The target is a bacterial DUF4258 domain-containing protein.

Target sequence: MREVPNQIISLVKDHQVLFSAKARHQLDTGIFDSDDLIHSVLYGQVVKKERDEERAFHYKYTIIGPARSGITIYSCGKIVNLLEKAYFIITFHETR

Starting minibinder: GSKALTDIEKRIIYLAAGGEQAKEVIEDVEEINDADVRHPVLYLAVRRVSEAKLKKALGKDWDEAKKLIKEYEKAYLEYNKKYLKNQ

Structure prediction before any mutation:
Amino acid sequence: MREVPNQIISLVKDHQVLFSAKARHQLDTGIFDSDDLIHSVLYGQVVKKERDEERAFHYKYTIIGPARSGITIYSCGKIVNLLEKAYFIITFHETR
Amino acid sequence: GSKALTDIEKRIIYLAAGGEQAKEVIEDVEEINDADVRHPVLYLAVRRVSEAKLKKALGKDWDEAKKLIKEYEKAYLEYNKKYLKNQ
């Protein structure tokens, strides 16, 4: 496993984070909030980095890290440019 | 599809970001394809541009744009309240 890239760490620390419709539904109805996802990225590790099929030189990151409770969260996200750079969390779920 | 950026929305992004950056923003917004992300981004674009500049650039579309901007602001405030917290 590798460290989370400094660019992603900086984005989440600066609250430049966005969530997909699926992720927002899970946040609205589940046991985790946005701070838990942010915590899991800040204290997580990259387990997979894969090229985005839709965009050349764009990568998706699979990150495993703890929620504030200590429960392990698996998330998938990517860096986007929406007037400013942001980290876009596409999916997440707890791991065993 | 039905969540693609409209002409007014693209014009707002171009005013806020300029040519090359605006193209990249439009691509990412349309790939995400989610009004609940698109509208907050559009409000951020509006905040980068003065009202006078928007009115001048949008011309006959300014009255429609004013209504849309109110919707974008509401979406931005709701998104921040639900999902983002200040330090």

All structures here are computed, and every statement about binding rests on a prediction rather than a measurement.

## Variant 1: I12L

Predicted effect on affinity, I12L: detrimental. Position 12 lies in the binder's first helix, and neither side chain makes steady contact with the target. Elsewhere, binder A45 picks up target L83, while binder V25 loses its packing against target N81 and binder V41 its packing against target L83. The cost may be indirect, through a shift in how the helices sit. The starting design remains the template.

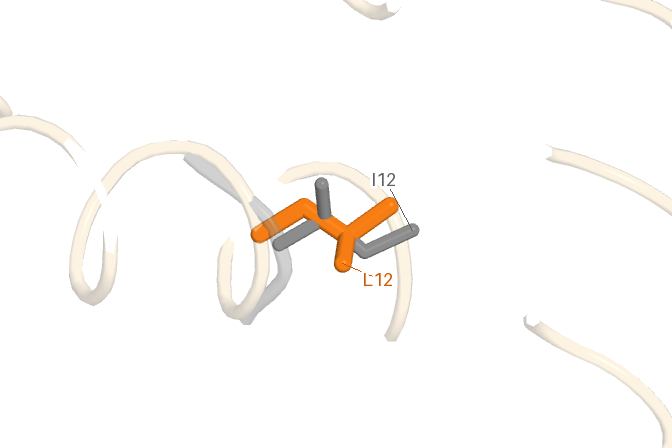
I12L, with no target residue near enough to draw; close-ups show the old side chain in gray, the new one in orange and target residues in blue. Dashes in these pictures mark polar contacts in a single prediction; only those that persist from model to model count as bonds in the text.

## Variant 2: A45N

A quick computed pass on A45N: it seems to hurt binding. The alanine, in helix 3, only grazes target L83. Asparagine packs against that leucine and hydrogen-bonds to the backbone of target L82. Other contacts appear too, but binder V41 loses target L83 and binder K85 loses its salt bridge to target D35. Placing a polar amide beside two leucines may cost more than the new bond returns.

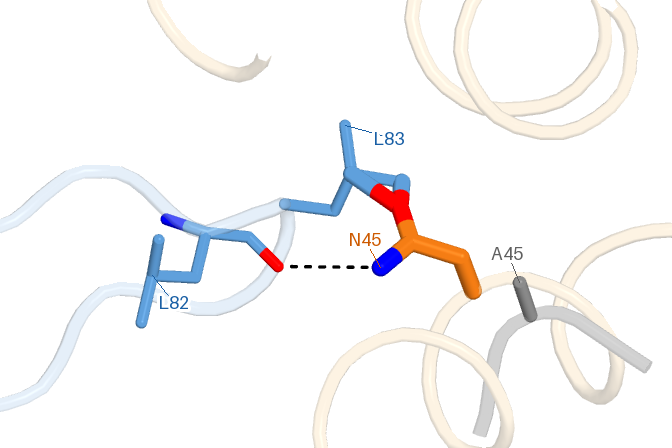
A45N beside target L82 and L83.

## Variant 3: D34Y

With D34Y in place, predicted binding is weaker than for the template. From the loop between helices 2 and 3, binder D34 forms a salt bridge with target R24 and a hydrogen bond to the backbone of target A21. Tyrosine holds no steady contact, and binder V41 also slips off target L83. The likely problem is the loss of a compact negative partner for the arginine.

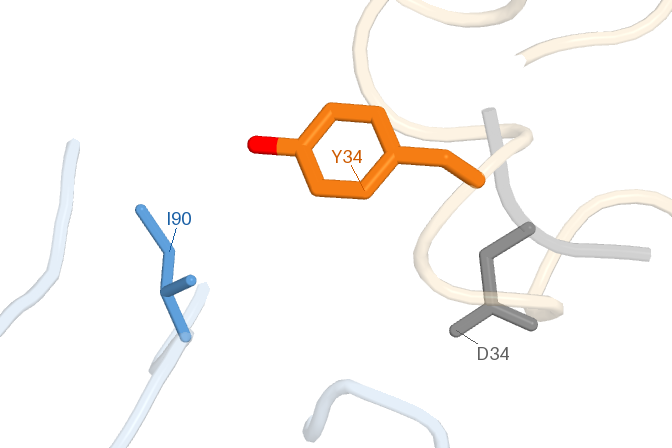
D34Y with target I90, the old binder overlaid on the new pose.

## Variant 4: E24R

Basically, E24R pushes predicted binding downward. Binder E24, in helix 2, packs against target N81 and hydrogen-bonds to it, whereas arginine only brushes target N81 and R55. The salt bridge from binder E27 to target R55 also goes, as do those binder-to-target contacts made by V25 with N81 and K85 with D35. A positive charge plausibly fits poorly on a helix face that meets R55 with acids.

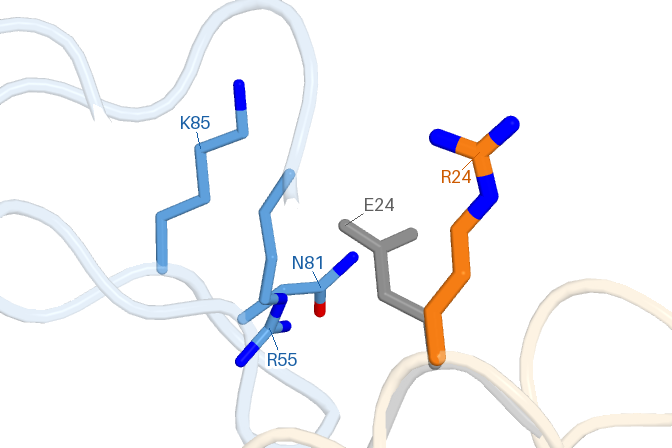
E24R with target R55, N81 and K85.

## Variant 5: V37I

Predicted effect on affinity, V37I: beneficial. The valine in helix 3 lies at the edge of contact with target L18, F19, R24 and L82. Isoleucine keeps the branch next to the backbone and adds one carbon, enough to pack against target F88. It probably fills this largely hydrophobic space more completely. This variant becomes the template.

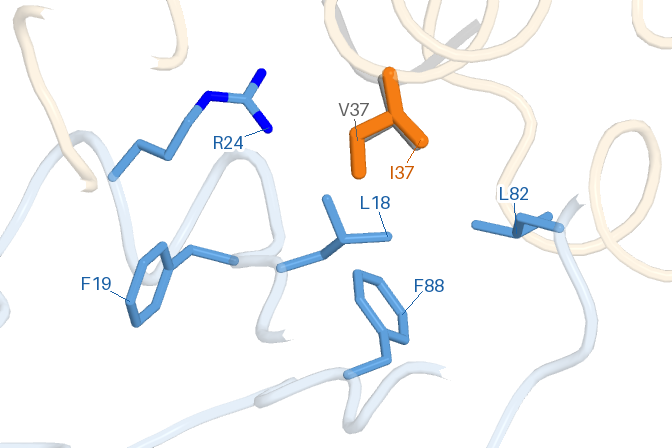
V37I among target L18, F19, R24, L82 and F88.

## Variant 6: V25T

A quick computed pass on V25T: it seems to help binding. Binder V25, in helix 2, packs against target N81, L82 and L83. Threonine has nearly the same shape and retains both leucine contacts, while adding a hydrogen bond to the backbone of target L83. Binder A45 now packs against that leucine too. The gain likely comes from satisfying a polar backbone group without adding bulk. The template now carries V37I and V25T.

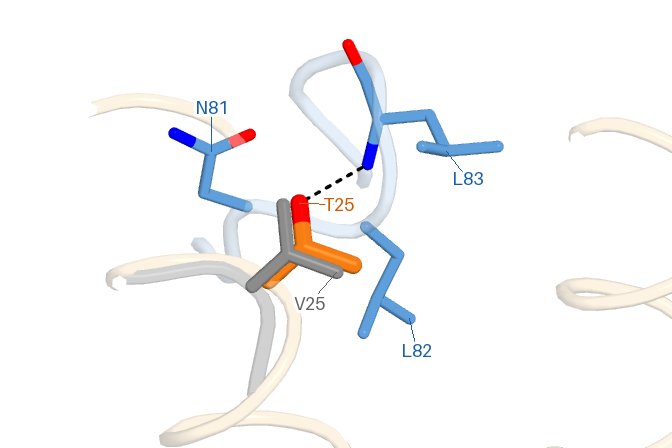
V25T against target N81, L82 and L83.

## Variant 7: L84I

With L84I in place, modelled binding is about the same as for the template. Binder L84, in the C-terminal tail, makes only glancing contact with target H15, V17 and F19, and isoleucine does likewise with the first two. Binder I37 trades target F88 for L18. So loose a fit seems not to distinguish the two isomers, and the template keeps leucine.

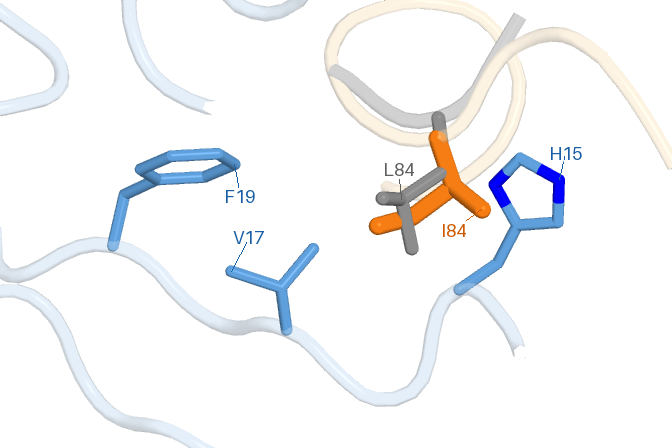
L84I near target H15, V17 and F19.

## Variant 8: R48W

Basically, R48W pushes predicted binding sharply downward. In the template, binder R48 in helix 3 packs against target L83 and forms a salt bridge with target E84. Tryptophan packs against both but cannot pair with the charge. Arginine offers a greasy stem for the leucine and a positive tip for the glutamate, and a rigid, neutral ring apparently cannot stand in for that combination.

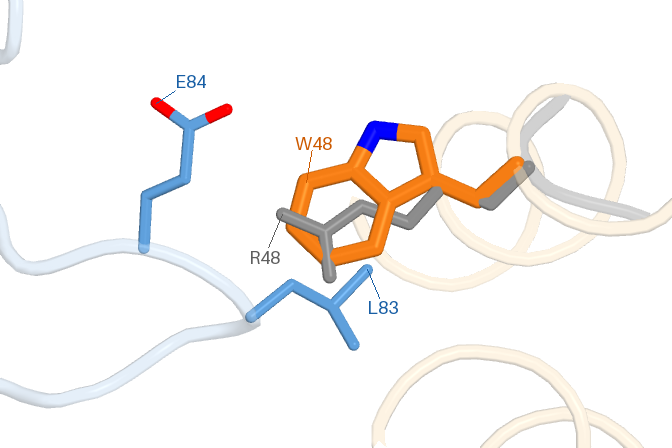
R48W with target L83 and E84.

## Variant 9: N86T

Effect on affinity, N86T: none expected. Binder N86, the next-to-last residue, sits just within reach of target H15 and D35, and threonine has no steady contact at all. There seems to be little here to lose, and the replacement is not carried forward.

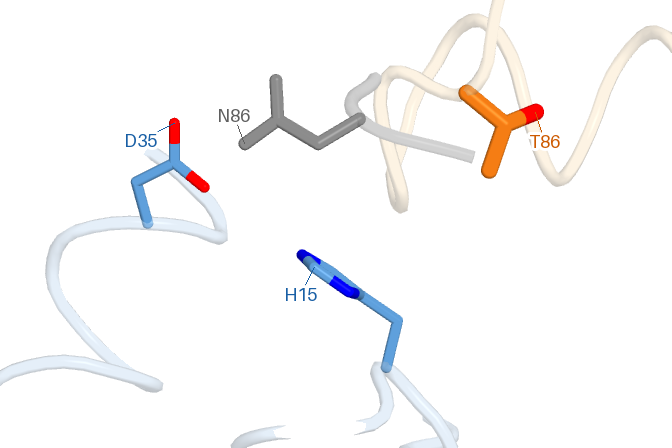
N86T near target H15 and D35.

## Variant 10: I32D

A quick computed pass on I32D: it seems to hurt binding badly. Binder I32, in helix 2, packs against target L82 and F88, while aspartate hardly reaches F88. Binder Q21 gains packing on target L83, but binder D28 loses target V80 and binder E31 loses its salt bridge to target K78. A carboxylate is costly to strip of water, and this hydrophobic patch presumably offers nothing in return.

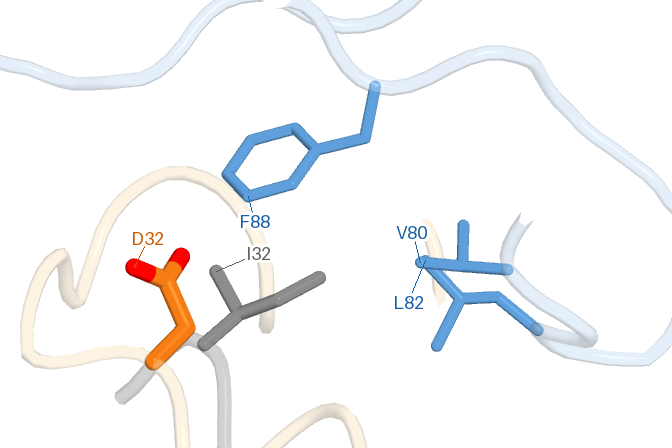
I32D facing target V80, L82 and F88.

## Variant 11: D28N

With D28N in place, predicted binding is about level with the template. Binder D28, in helix 2, forms a salt bridge with target R55, packs against target V80 and hydrogen-bonds to the backbone of target N81. Asparagine keeps the backbone bond and hydrogen-bonds to R55, though the V80 packing and the salt bridge from binder E27 to R55 disappear. Hydrogen bonding seems to matter more than charge at this position. The template keeps aspartate.

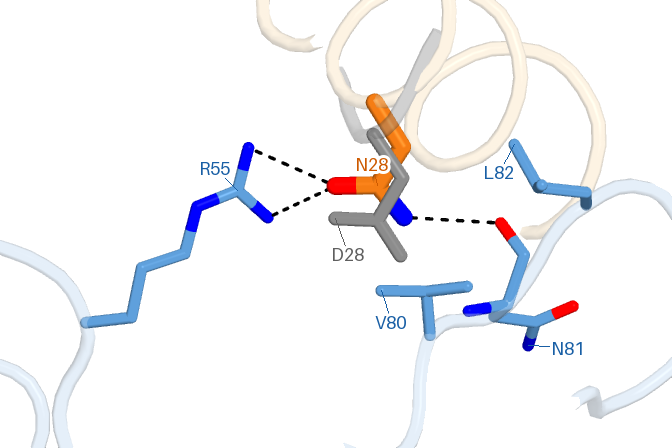
Binder D28N with target R55, V80, N81 and L82.

## Variant 12: I37L

Basically, I37L pushes modelled binding downward. Both side chains pack against target F88. Binder D28 loses target V80, while binder Q21 gains packing on target L83 and binder D34 a bond to the backbone of target A21. These contacts do not clearly explain the drop. Since isoleucine outperforms both valine and leucine, the site may be selective for shape as well as size.

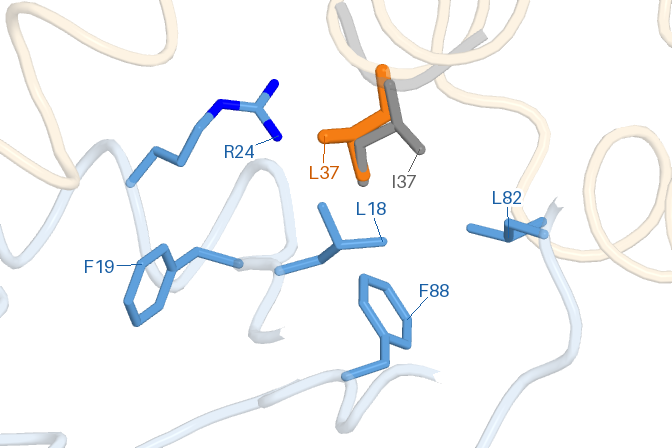
I37L among target L18, F19, R24, L82 and F88.

## Variant 13: D34G

Predicted effect on affinity, D34G: strongly detrimental. Glycine removes the salt bridge from binder D34 to target R24 and makes no steady contact of its own. Binder I37 also loses target F88, and binder A45 loses target L83. As with tyrosine, the negative charge is gone, and a more flexible loop may add to the damage.

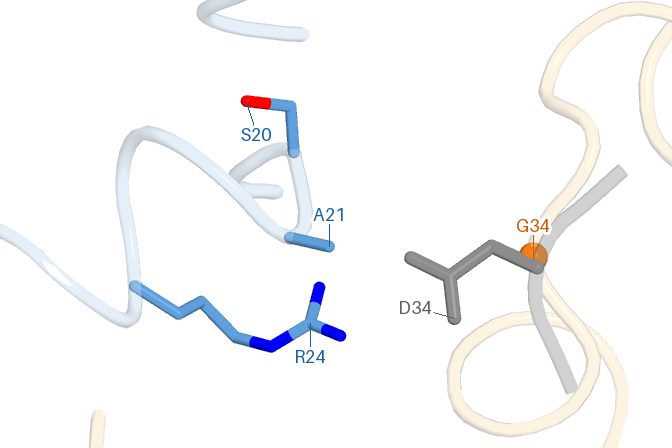
D34G near target S20, A21 and R24.

## Variant 14: D34N

A quick computed pass on D34N: it seems to hurt binding severely. Asparagine is close to aspartate in shape and still hydrogen-bonds to target R24, but the salt bridge is lost. Binder A45 loses target L83, and new packing by binder Q21, D36 and I37 does not compensate. With tyrosine, glycine and asparagine all falling short, the charge itself appears to be what position 34 needs.

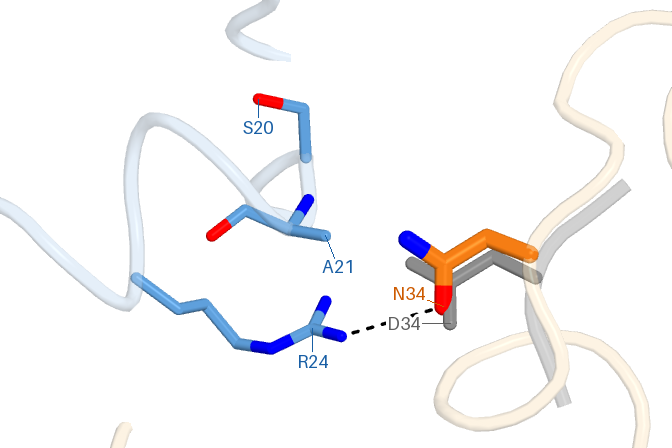
D34N near target S20, A21 and R24.

## Variant 15: A16F

With A16F in place, predicted binding is far weaker than for the template. The alanine in helix 1 lies just at the fringe of target L83. Phenylalanine packs against that leucine, and binder R48 no longer does. The ring probably crowds a spot that is already well filled, displacing a useful contact to make its own.

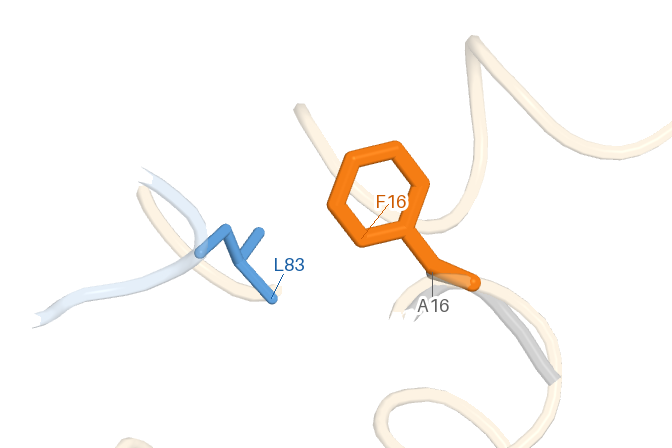
A16F beside target L83.

## Variant 16: D36E

Basically, D36E leaves predicted binding where it is. Binder D36, in helix 3, forms a second salt bridge with target R24. Glutamate preserves it and adds some packing against the arginine. Either acid seems able to reach this flexible partner, and the template keeps aspartate.

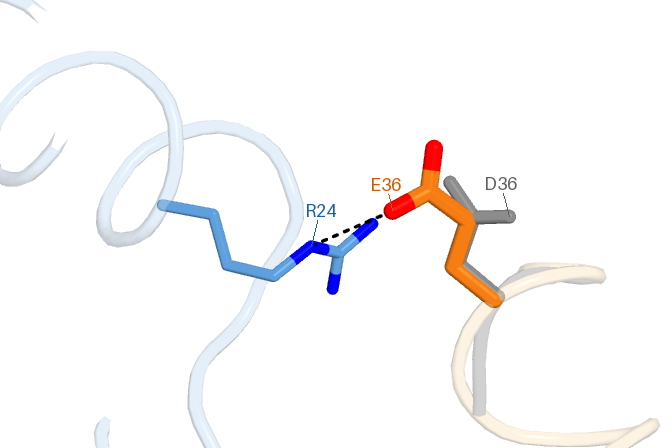
D36E with target R24.

## Variant 17: E31N

Effect on affinity, E31N: none expected. Binder E31, in helix 2, packs against target R55 and forms salt bridges with target R55 and K78, but it also lies close to the like charges of target D52 and E54. Asparagine only skims E54 and R55, so the lost attraction and the relieved repulsion may cancel. Binder I37 shifts from target F88 to L18. The template is unchanged.

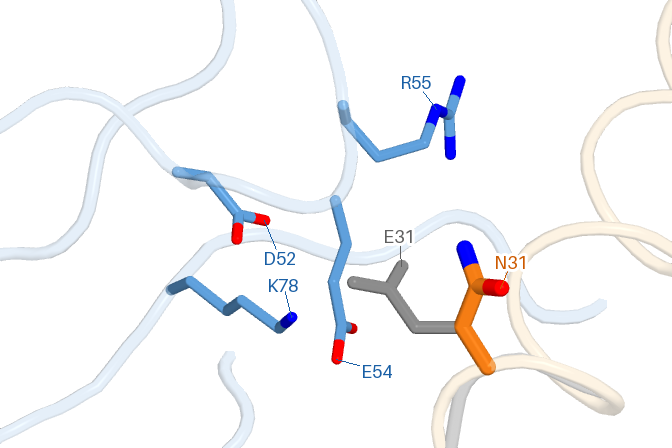
E31N among target D52, E54, R55 and K78.

## Variant 18: Q87I

A quick computed pass on Q87I: it seems binding-neutral. Binder Q87, the last residue, packs against target H15 and hydrogen-bonds to its backbone. Isoleucine keeps only a faint contact with H15, and binder I37 again moves from target F88 to L18. A bond made by a chain end, which tends to be mobile, is probably worth little. The template keeps glutamine.

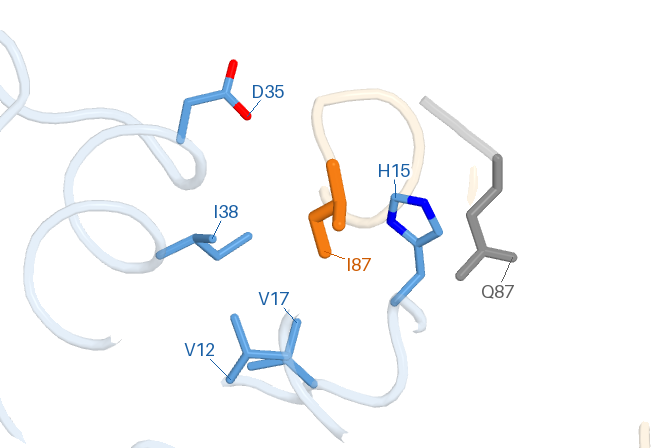
Q87I with target V12, H15, V17, D35 and I38, the old binder overlaid on the new pose.

## Final design

The best design is variant 6, which carries V37I and V25T. Its modelled interface is confident, and it is predicted to bind far better than the starting design.

Final sequence: GSKALTDIEKRIIYLAAGGEQAKETIEDVEEINDADIRHPVLYLAVRRVSEAKLKKALGKDWDEAKKLIKEYEKAYLEYNKKYLKNQ

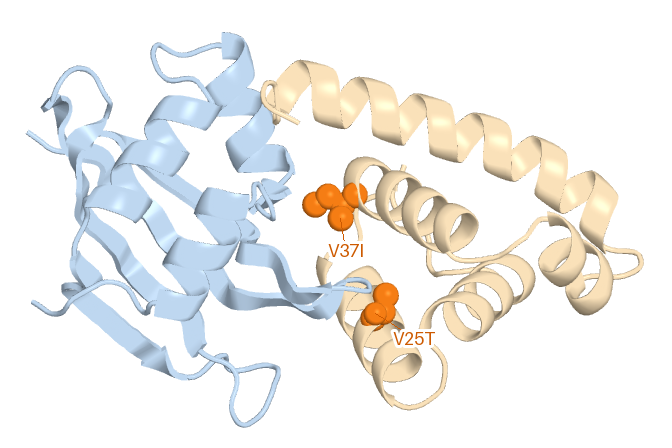
The final complex, with the target in pale blue, the binder in pale orange and the side chains that differ from the start as orange spheres.

## What this target wants

The predictions favor closely fitted side chains over target L82, L83 and F88. On the binder, that means a hydrophobic residue at 32, isoleucine rather than valine or leucine at 37, and threonine at 25, which both packs and bonds to the target backbone. Alanine fares better than the larger residues tried at 16 and 45. Binder V41 also covers the leucines, and binder Y79 and Y83 pack around target L18, F19, R24 and L27, though none of these three is tested by a replacement.

Around that patch, the predictions favor aspartate at binder position 34 for target R24, arginine at 48 for target L83 and E84, and glutamate at 24 for target N81. There is more freedom at binder 28, which accepts aspartate or asparagine, at 36, which accepts either acid, and at 31 and the tail positions 84, 86 and 87.

The changes to avoid, on these predictions, are removing the charge at binder 34 or 48, reversing it at 24, putting an acid at 32 and adding bulk around target L83. Even binder I12, away from the interface, is better left as isoleucine than changed to leucine.